Interviewer: The starting design is a 64-residue minibinder against a CesT family type III secretion system chaperone from Burkholderiaceae, possibly one domain of it.

Target: MIYKDVFDRLLDELASAIGMETLKFDDDGFCHITVDNEFPVSIRREHATQRLVILGQIAERLPGTVGQELLTAMLAQGLGPLRDNGIGIGYETSTENLILYRSIPLADLDLERFQATLGNFFETVKGWRQRLQTAQQSPGSAIETRRSDEIQIPSSRLL

Starting design: HMSLREVLILILEFQQKYFDKEFEDDEAMIKRLRFIMRQARKLPGKNGKKFRAKIESIYKELKQ

Structure prediction before any mutation:
């Protein structure tokens, strides 16, 4: 509160810079945000390693059918932490969610780099979400399901 | 016989676990990767060949 470590100061600066309300890490070291009312993103602090980890969900499930193009893209993204951009793709078994993640040393971050890193991460998340929605054929994401009350869409697509 | 989807899940979990440093040691990691590679070799057609090539690339990078 009165004392602020480097993680808290950086998060405060980010909140001010992007016009958001005060952002805080919870007791587990996470800050959960939603970008553009659409993209859930979490920022985790790791005191032991002095790193920030950015996590973003790109799908609720792996598509039932995976074509060659999608397979190649996922494998390439999976090696991202070995590449310059540092963004990896993972599968959370307990929720069956597909996620992107990036781990950055705190020493490499100031506000400007933090914003740029988040921006790059968001763009990557957006691209993957669009790709996966197309591959799943049924972005009956909650939005389409809820919008069936407002949009006249035949229910035959349900099966 | 594992499907392509199942093998893909295995490699994605492997990559995440590797980068999160959750393997006990290198031998456990390599044993897991070899298991995944054996499953990928059983996949039919071009997907199996392409998938195997990617896994072998990962193996080479991890051994360096």
């Amino acid at each position: 509160m009165i004392y602020k470590d480097v993680f808290d100061r950086l998060l405060d600066e980010l909140a001010s810079a992007i016009g958001m309300e005060t952002l805080k890490f919870d007791d587990d070291g996470f800050c959960h945000i939603t970008v553009d009312n659409e993209f859930p993103v979490s920022i985790r602090r790791e005191h032991a390693t002095q790193r920030l980890v950015i996590l973003g969900q790109i799908a609720e499930r792996l598509p039932g059918t995976v074509g060659q193009e999608l397979l190649t893209a996922m494998l390439a993204q999976g090696l991202g932490p070995l590449r310059d951009n540092g963004i990896g793709i993972g599968y959370e078994t307990s929720t069956e969610n597909l996620i992107l993640y990036r781990s950055i040393p705190l020493a490499d971050l100031d506000l400007e780099r933090f914003q740029a890193t988040l921006g790059n991460f968001f763009e990557t998340v957006k691209g993957w979400r669009q790709r996966l929605q197309t591959a799943q054929q049924s972005p009956g994401s909650a939005i389409e399901t809820r919008r069936s009350d407002e949009i006249q869409i035949p229910s035959s697509r349900l099966l | 016989h594992m499907s392509l989807r199942e093998v893909l899940i295995l490699i994605l979990e492997f990559q995440q676990k590797y980068f999160d440093k959750e393997f006990e040691d290198d031998e456990a990691m390599i044993k897991r990767l070899r298991f995944i590679m054996r499953q990928a070799r059983k996949l039919p057609g071009k997907n199996g060949k392409k998938f195997r090539a990617k896994i072998e690339s990962i193996y080479k990078e991890l051994k360096q």

How does it sit?

Designer: Binder helix 1 lies along the target's Leu62, Leu71 and Met74 and reaches the strand residues Tyr91 and Tyr101. Helix 3 covers target Leu71, Leu75 and Leu79, with a salt bridge to Arg83. All structures and binding outcomes here are computed, not measured.

Interviewer: With that as the reference, what about Ile58→Met in binder helix 3, where isoleucine rests on target Leu79?

Designer: It is expected to hurt. No reliable pose emerges, so contacts cannot say why.

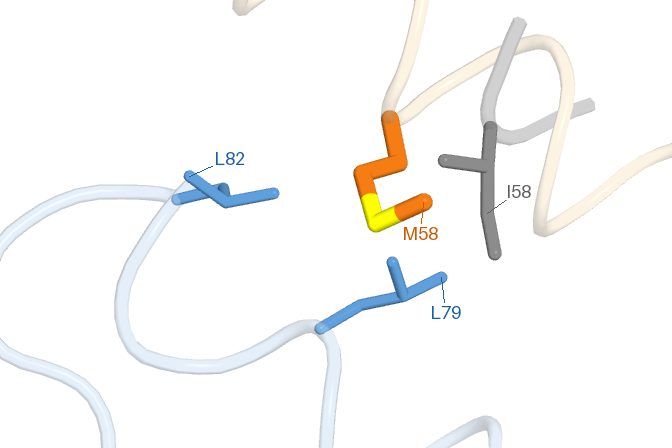
Ile58→Met near target Leu79 and Leu82, with the old side chain gray, the new one orange and target residues blue. Here and below, any dashes link polar atoms that lie close in one sampled model; the description keeps to bonds found in a majority of the models.

Interviewer: In helix 1, binder Gln15 lies against target Gly78. What does Gln15→Met do?

Designer: This design is expected to be a much stronger binder and becomes the reference. Methionine reaches target Leu79 and Leu82, and its flexible, nonpolar chain probably suits those leucines better than a polar amide.

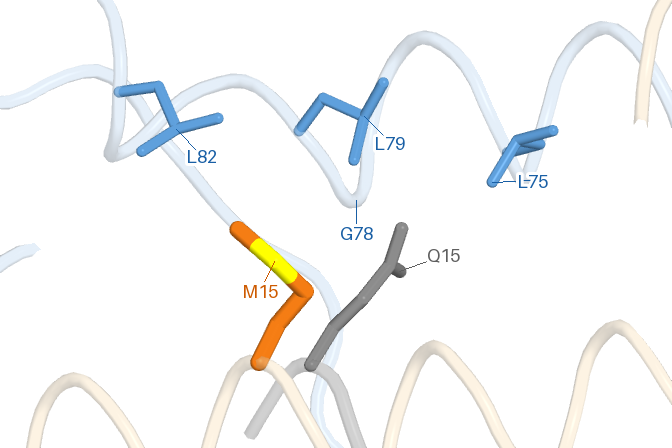
Gln15→Met with target Leu75, Gly78, Leu79 and Leu82.

Interviewer: And Phe51→Val in helix 3? The ring covers target Leu71, Thr72 and Leu75.

Designer: That is predicted to be harmful. Valine keeps only Leu71, apparently too short to span the patch.

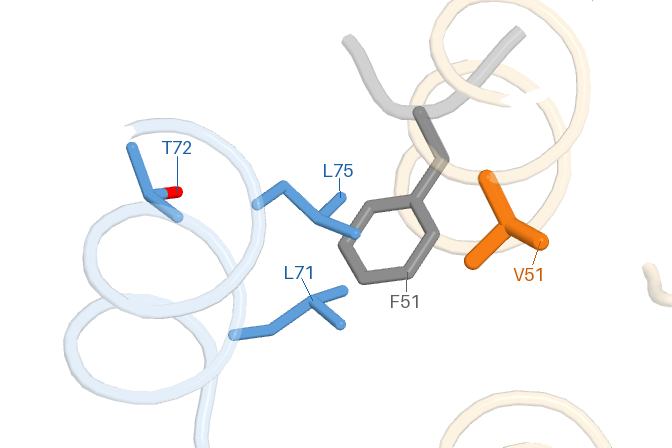
Phe51→Val with target Leu71, Thr72 and Leu75.

Interviewer: Binder Arg5, in helix 1, leans on target Leu62 and hydrogen-bonds to its backbone. How does Arg5→Phe fare?

Designer: It is predicted to be harmless but no gain, so arginine stays. The ring meets target Leu62, Pro63 and Val66, and this nonpolar contact may offset the lost hydrogen bond.

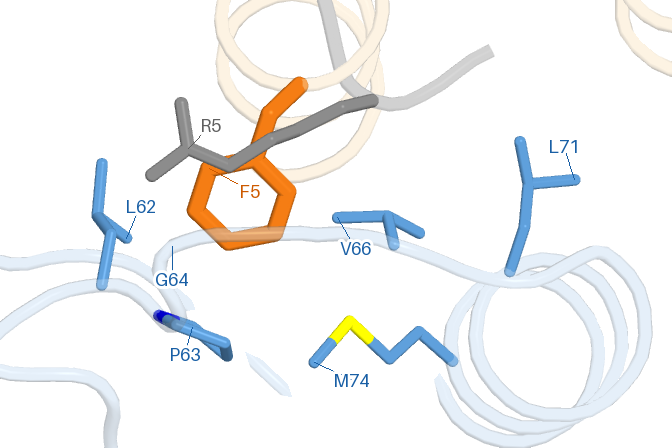
Arg5→Phe beside target Leu62, Pro63, Gly64 and Val66.

Interviewer: What about Leu8→Tyr, a turn along, where leucine nestles against target Leu71, Met74 and Leu75?

Designer: The design is expected to be a weaker binder. Tyrosine trades Leu75 for target Leu62, and its large, polar-tipped ring may fit this greasy site less well.

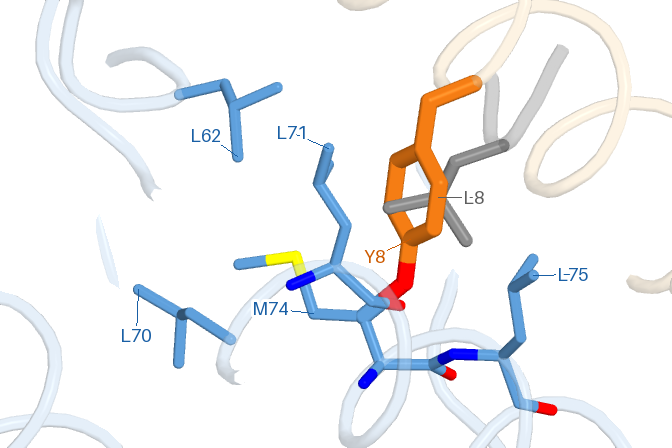
Leu8→Tyr among target Leu62, Leu71, Met74 and Leu75.

Interviewer: Binder Lys54, in helix 3, lies across target Leu75 and Leu79. What comes of Lys54→Trp?

Designer: It is expected to hurt badly. Tryptophan keeps both and hydrogen-bonds to the Leu75 backbone, but binder Met15 loses target Leu79 and binder Phe19 loses target Pro81. The replacement may unsettle how the neighboring helix sits.

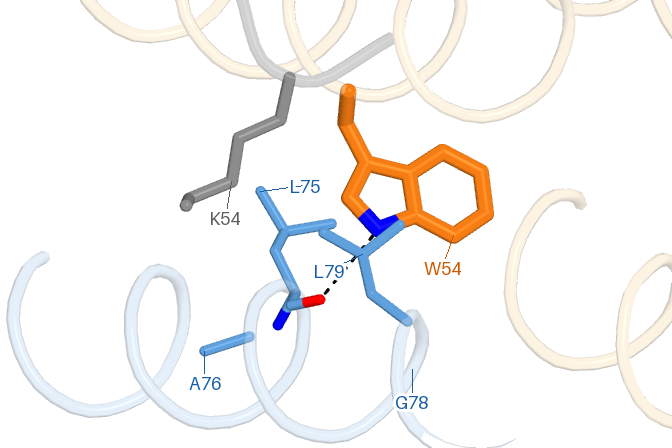
Lys54→Trp with target Leu75, Ala76, Gly78 and Leu79.

Interviewer: And Ile58→Trp, at the position resting on target Leu79?

Designer: The change is predicted to be harmful. Tryptophan still touches Leu79, while binder Met15 no longer does. Given the methionine result too, isoleucine's compact, branched shape may matter.

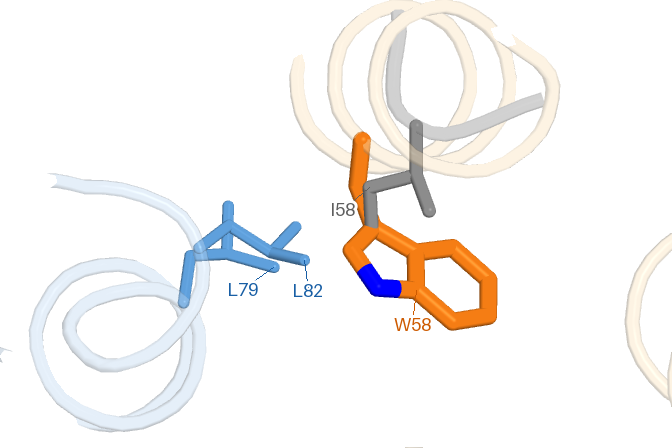
Ile58→Trp with target Leu79 and Leu82.

Interviewer: In this reference, binder Glu61 only grazes target Leu82. What about Glu61→Pro?

Designer: Here the design is expected to be a far weaker binder, with no dependable pose. Proline removes the charge and cannot donate a backbone hydrogen bond, so it may distort the end of helix 3.

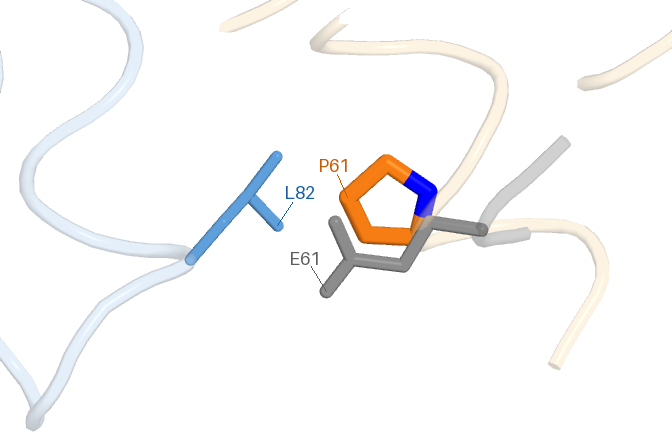
Glu61→Pro near target Leu82.

Interviewer: How about Leu12→Val in helix 1? The leucine contacts Ile89 on a target strand.

Designer: It is predicted to be very harmful, and the binder cannot be placed with confidence. Valine is shorter and less comfortable in a helix, and either could contribute.

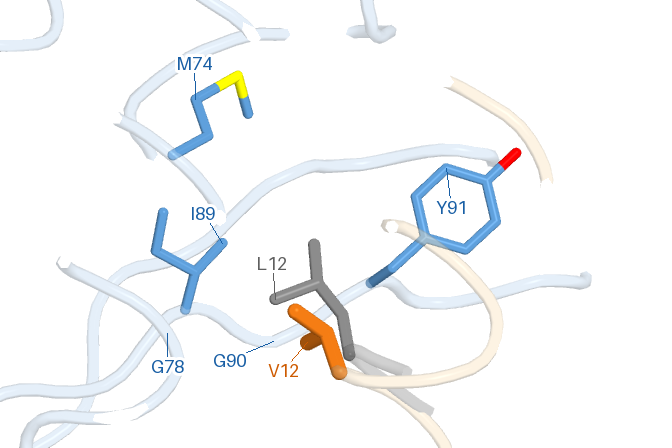
Leu12→Val laid onto the earlier pose, with target Met74, Gly78, Ile89, Gly90 and Tyr91.

Interviewer: What happens with Leu8→Asp, at the leucine facing target Leu71, Met74 and Leu75?

Designer: That is expected to hurt greatly, and no trustworthy pose results. Burying a charge among those nonpolar side chains is probably costly.

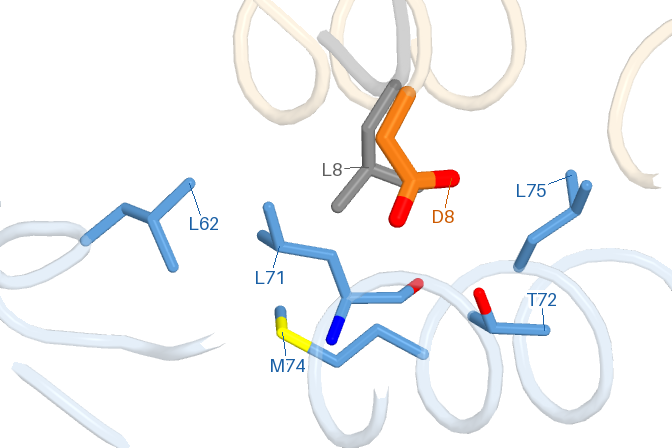
Leu8→Asp laid onto the earlier pose, among target Leu62, Leu71, Met74 and Leu75.

Interviewer: Binder Gln16, in helix 1, just brushes target Gly90, Tyr91 and Tyr101. What does Gln16→Arg do?

Designer: It is expected to help, and this design, carrying Met15 and Arg16, becomes the reference. Arginine lies against Gly90 and Tyr101 and forms a salt bridge with target Glu92. Its length and positive charge seem well matched to these strands.

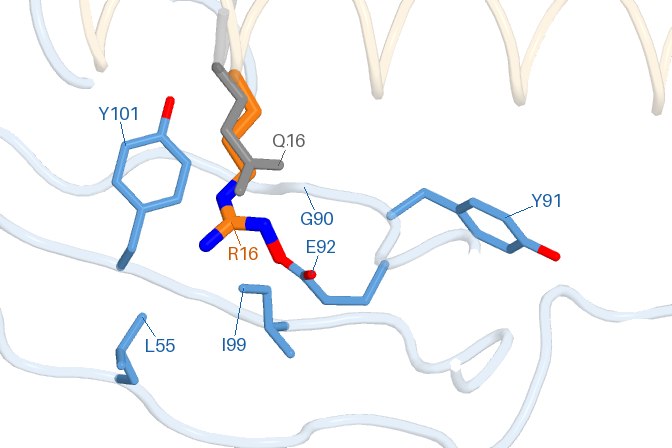
Gln16→Arg with target Gly90, Tyr91, Glu92 and Tyr101.

Interviewer: Binder Lys54 now touches target Thr72 and Leu75. What about Lys54→Leu?

Designer: The design is expected to be a weaker binder. Leucine meets target Leu75, Ala76 and Leu79, which looks reasonable, so its contacts do not explain the result. As with tryptophan, a more hydrophobic residue brings no benefit here.

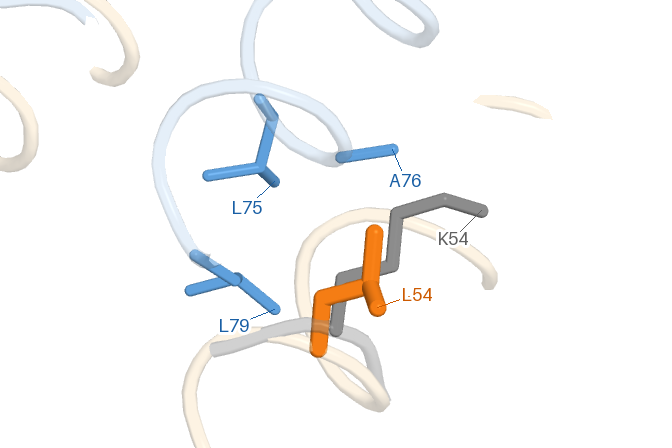
Lys54→Leu, with the old binder laid onto the new pose, near target Leu75, Ala76 and Leu79.

Interviewer: And Leu8→Asp in this reference, where the leucine contacts target Leu62, Val66, Leu71 and Leu75?

Designer: Again it is predicted to be very harmful, leaving no convincing pose. The likely cause remains a charge in an oily pocket.

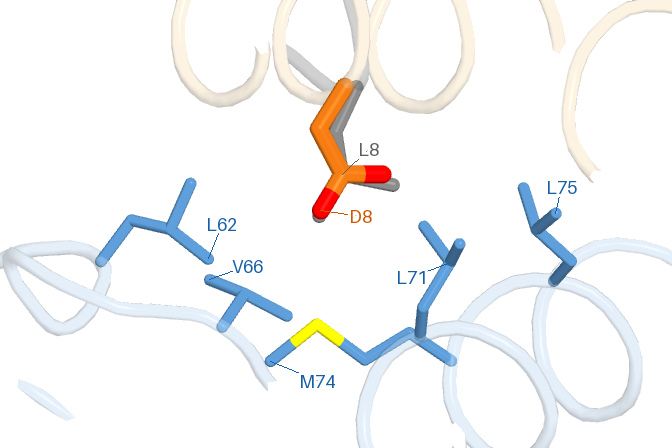
Leu8→Asp laid onto the earlier pose, among target Leu62, Val66, Leu71 and Leu75.

Interviewer: What about Leu8→Val, against those same target residues?

Designer: This too is expected to hurt badly. Valine keeps Leu71 and Leu75 but misses Leu62 and Val66. Together with tyrosine and aspartate, that suggests the site needs leucine's size and shape as well as its nonpolar character.

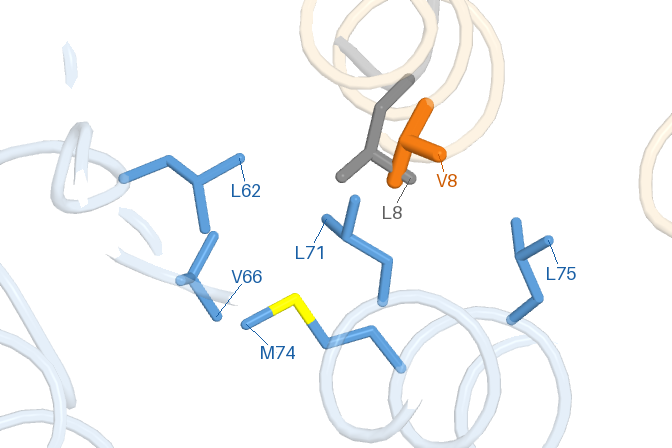
Leu8→Val among target Leu62, Val66, Leu71 and Leu75.

Interviewer: Binder Glu61 now rests on target Leu79 and pairs with target Arg83. How does Glu61→Ile fare?

Designer: It is predicted to be harmful. Isoleucine only skims target Leu82 and Arg83, and losing the salt bridge is the likely cost.

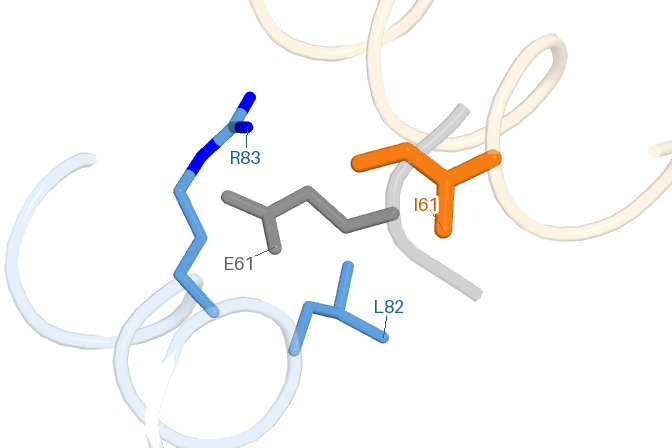
Glu61→Ile, with the old binder laid onto the new pose, near target Leu82 and Arg83.

Interviewer: And Phe51→His, where the binder's ring spans target Leu71 and Leu75?

Designer: That design is expected to be a much weaker binder. Histidine touches only Leu71, and a smaller, more polar ring probably covers the leucines poorly.

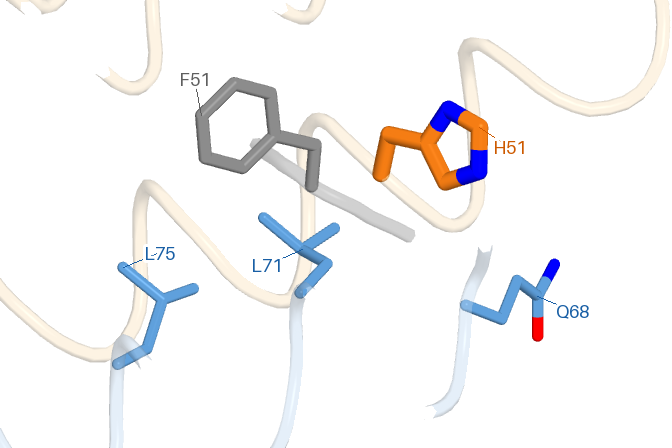
Phe51→His with target Gln68, Leu71 and Leu75.

Interviewer: What does Phe51→Val do to that same site in this reference?

Designer: It is predicted to be very harmful. Valine also lets go of target Leu75, as do binder Leu8 and Met15. Phenylalanine may help seat both helices around that leucine.

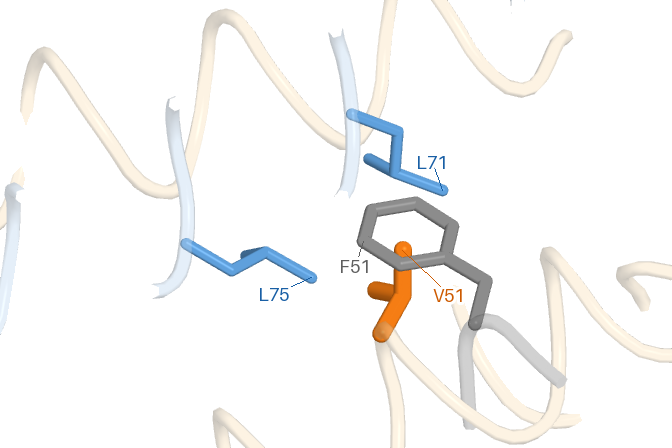
Phe51→Val with target Leu71 and Leu75.

Interviewer: Which design comes out best overall?

Designer: The one carrying Gln15→Met and Gln16→Arg. It is expected to be a far stronger binder than the start, and its interface is predicted with confidence.

Final design: HMSLREVLILILEFMRKYFDKEFEDDEAMIKRLRFIMRQARKLPGKNGKKFRAKIESIYKELKQ

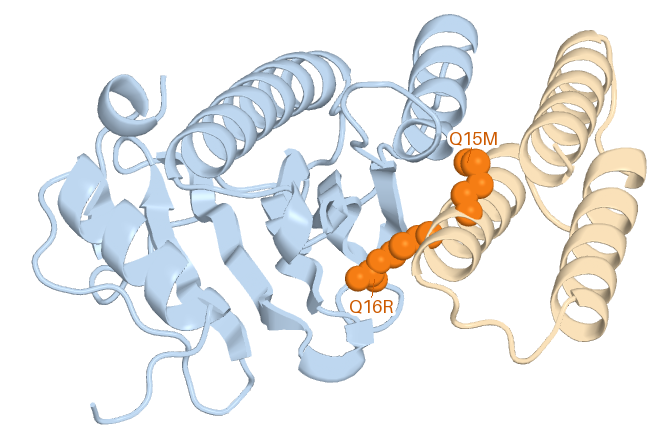
The final complex, with the target pale blue, the binder pale orange and the changed side chains as orange spheres.

Interviewer: So what does this target want from a binder?

Designer: The predictions favor nonpolar side chains fitted closely to the target's leucine-rich helical surface. That means binder Leu8 among target Leu62, Val66, Leu71 and Leu75, Leu12 by target Met74, Phe51 across target Leu71 and Leu75, and Met15 and Ile58 on target Leu75 and Leu79.

Around that core, they favor opposite charges, with binder Arg16 facing target Glu92 and binder Glu61 facing target Arg83. Binder position 54 does best with lysine, while position 5 accepts arginine or phenylalanine.

They argue against shrinking binder positions 8, 12 or 51, putting polar or charged groups at 8 or 51, placing tryptophan at 54 or 58, and putting proline at 61.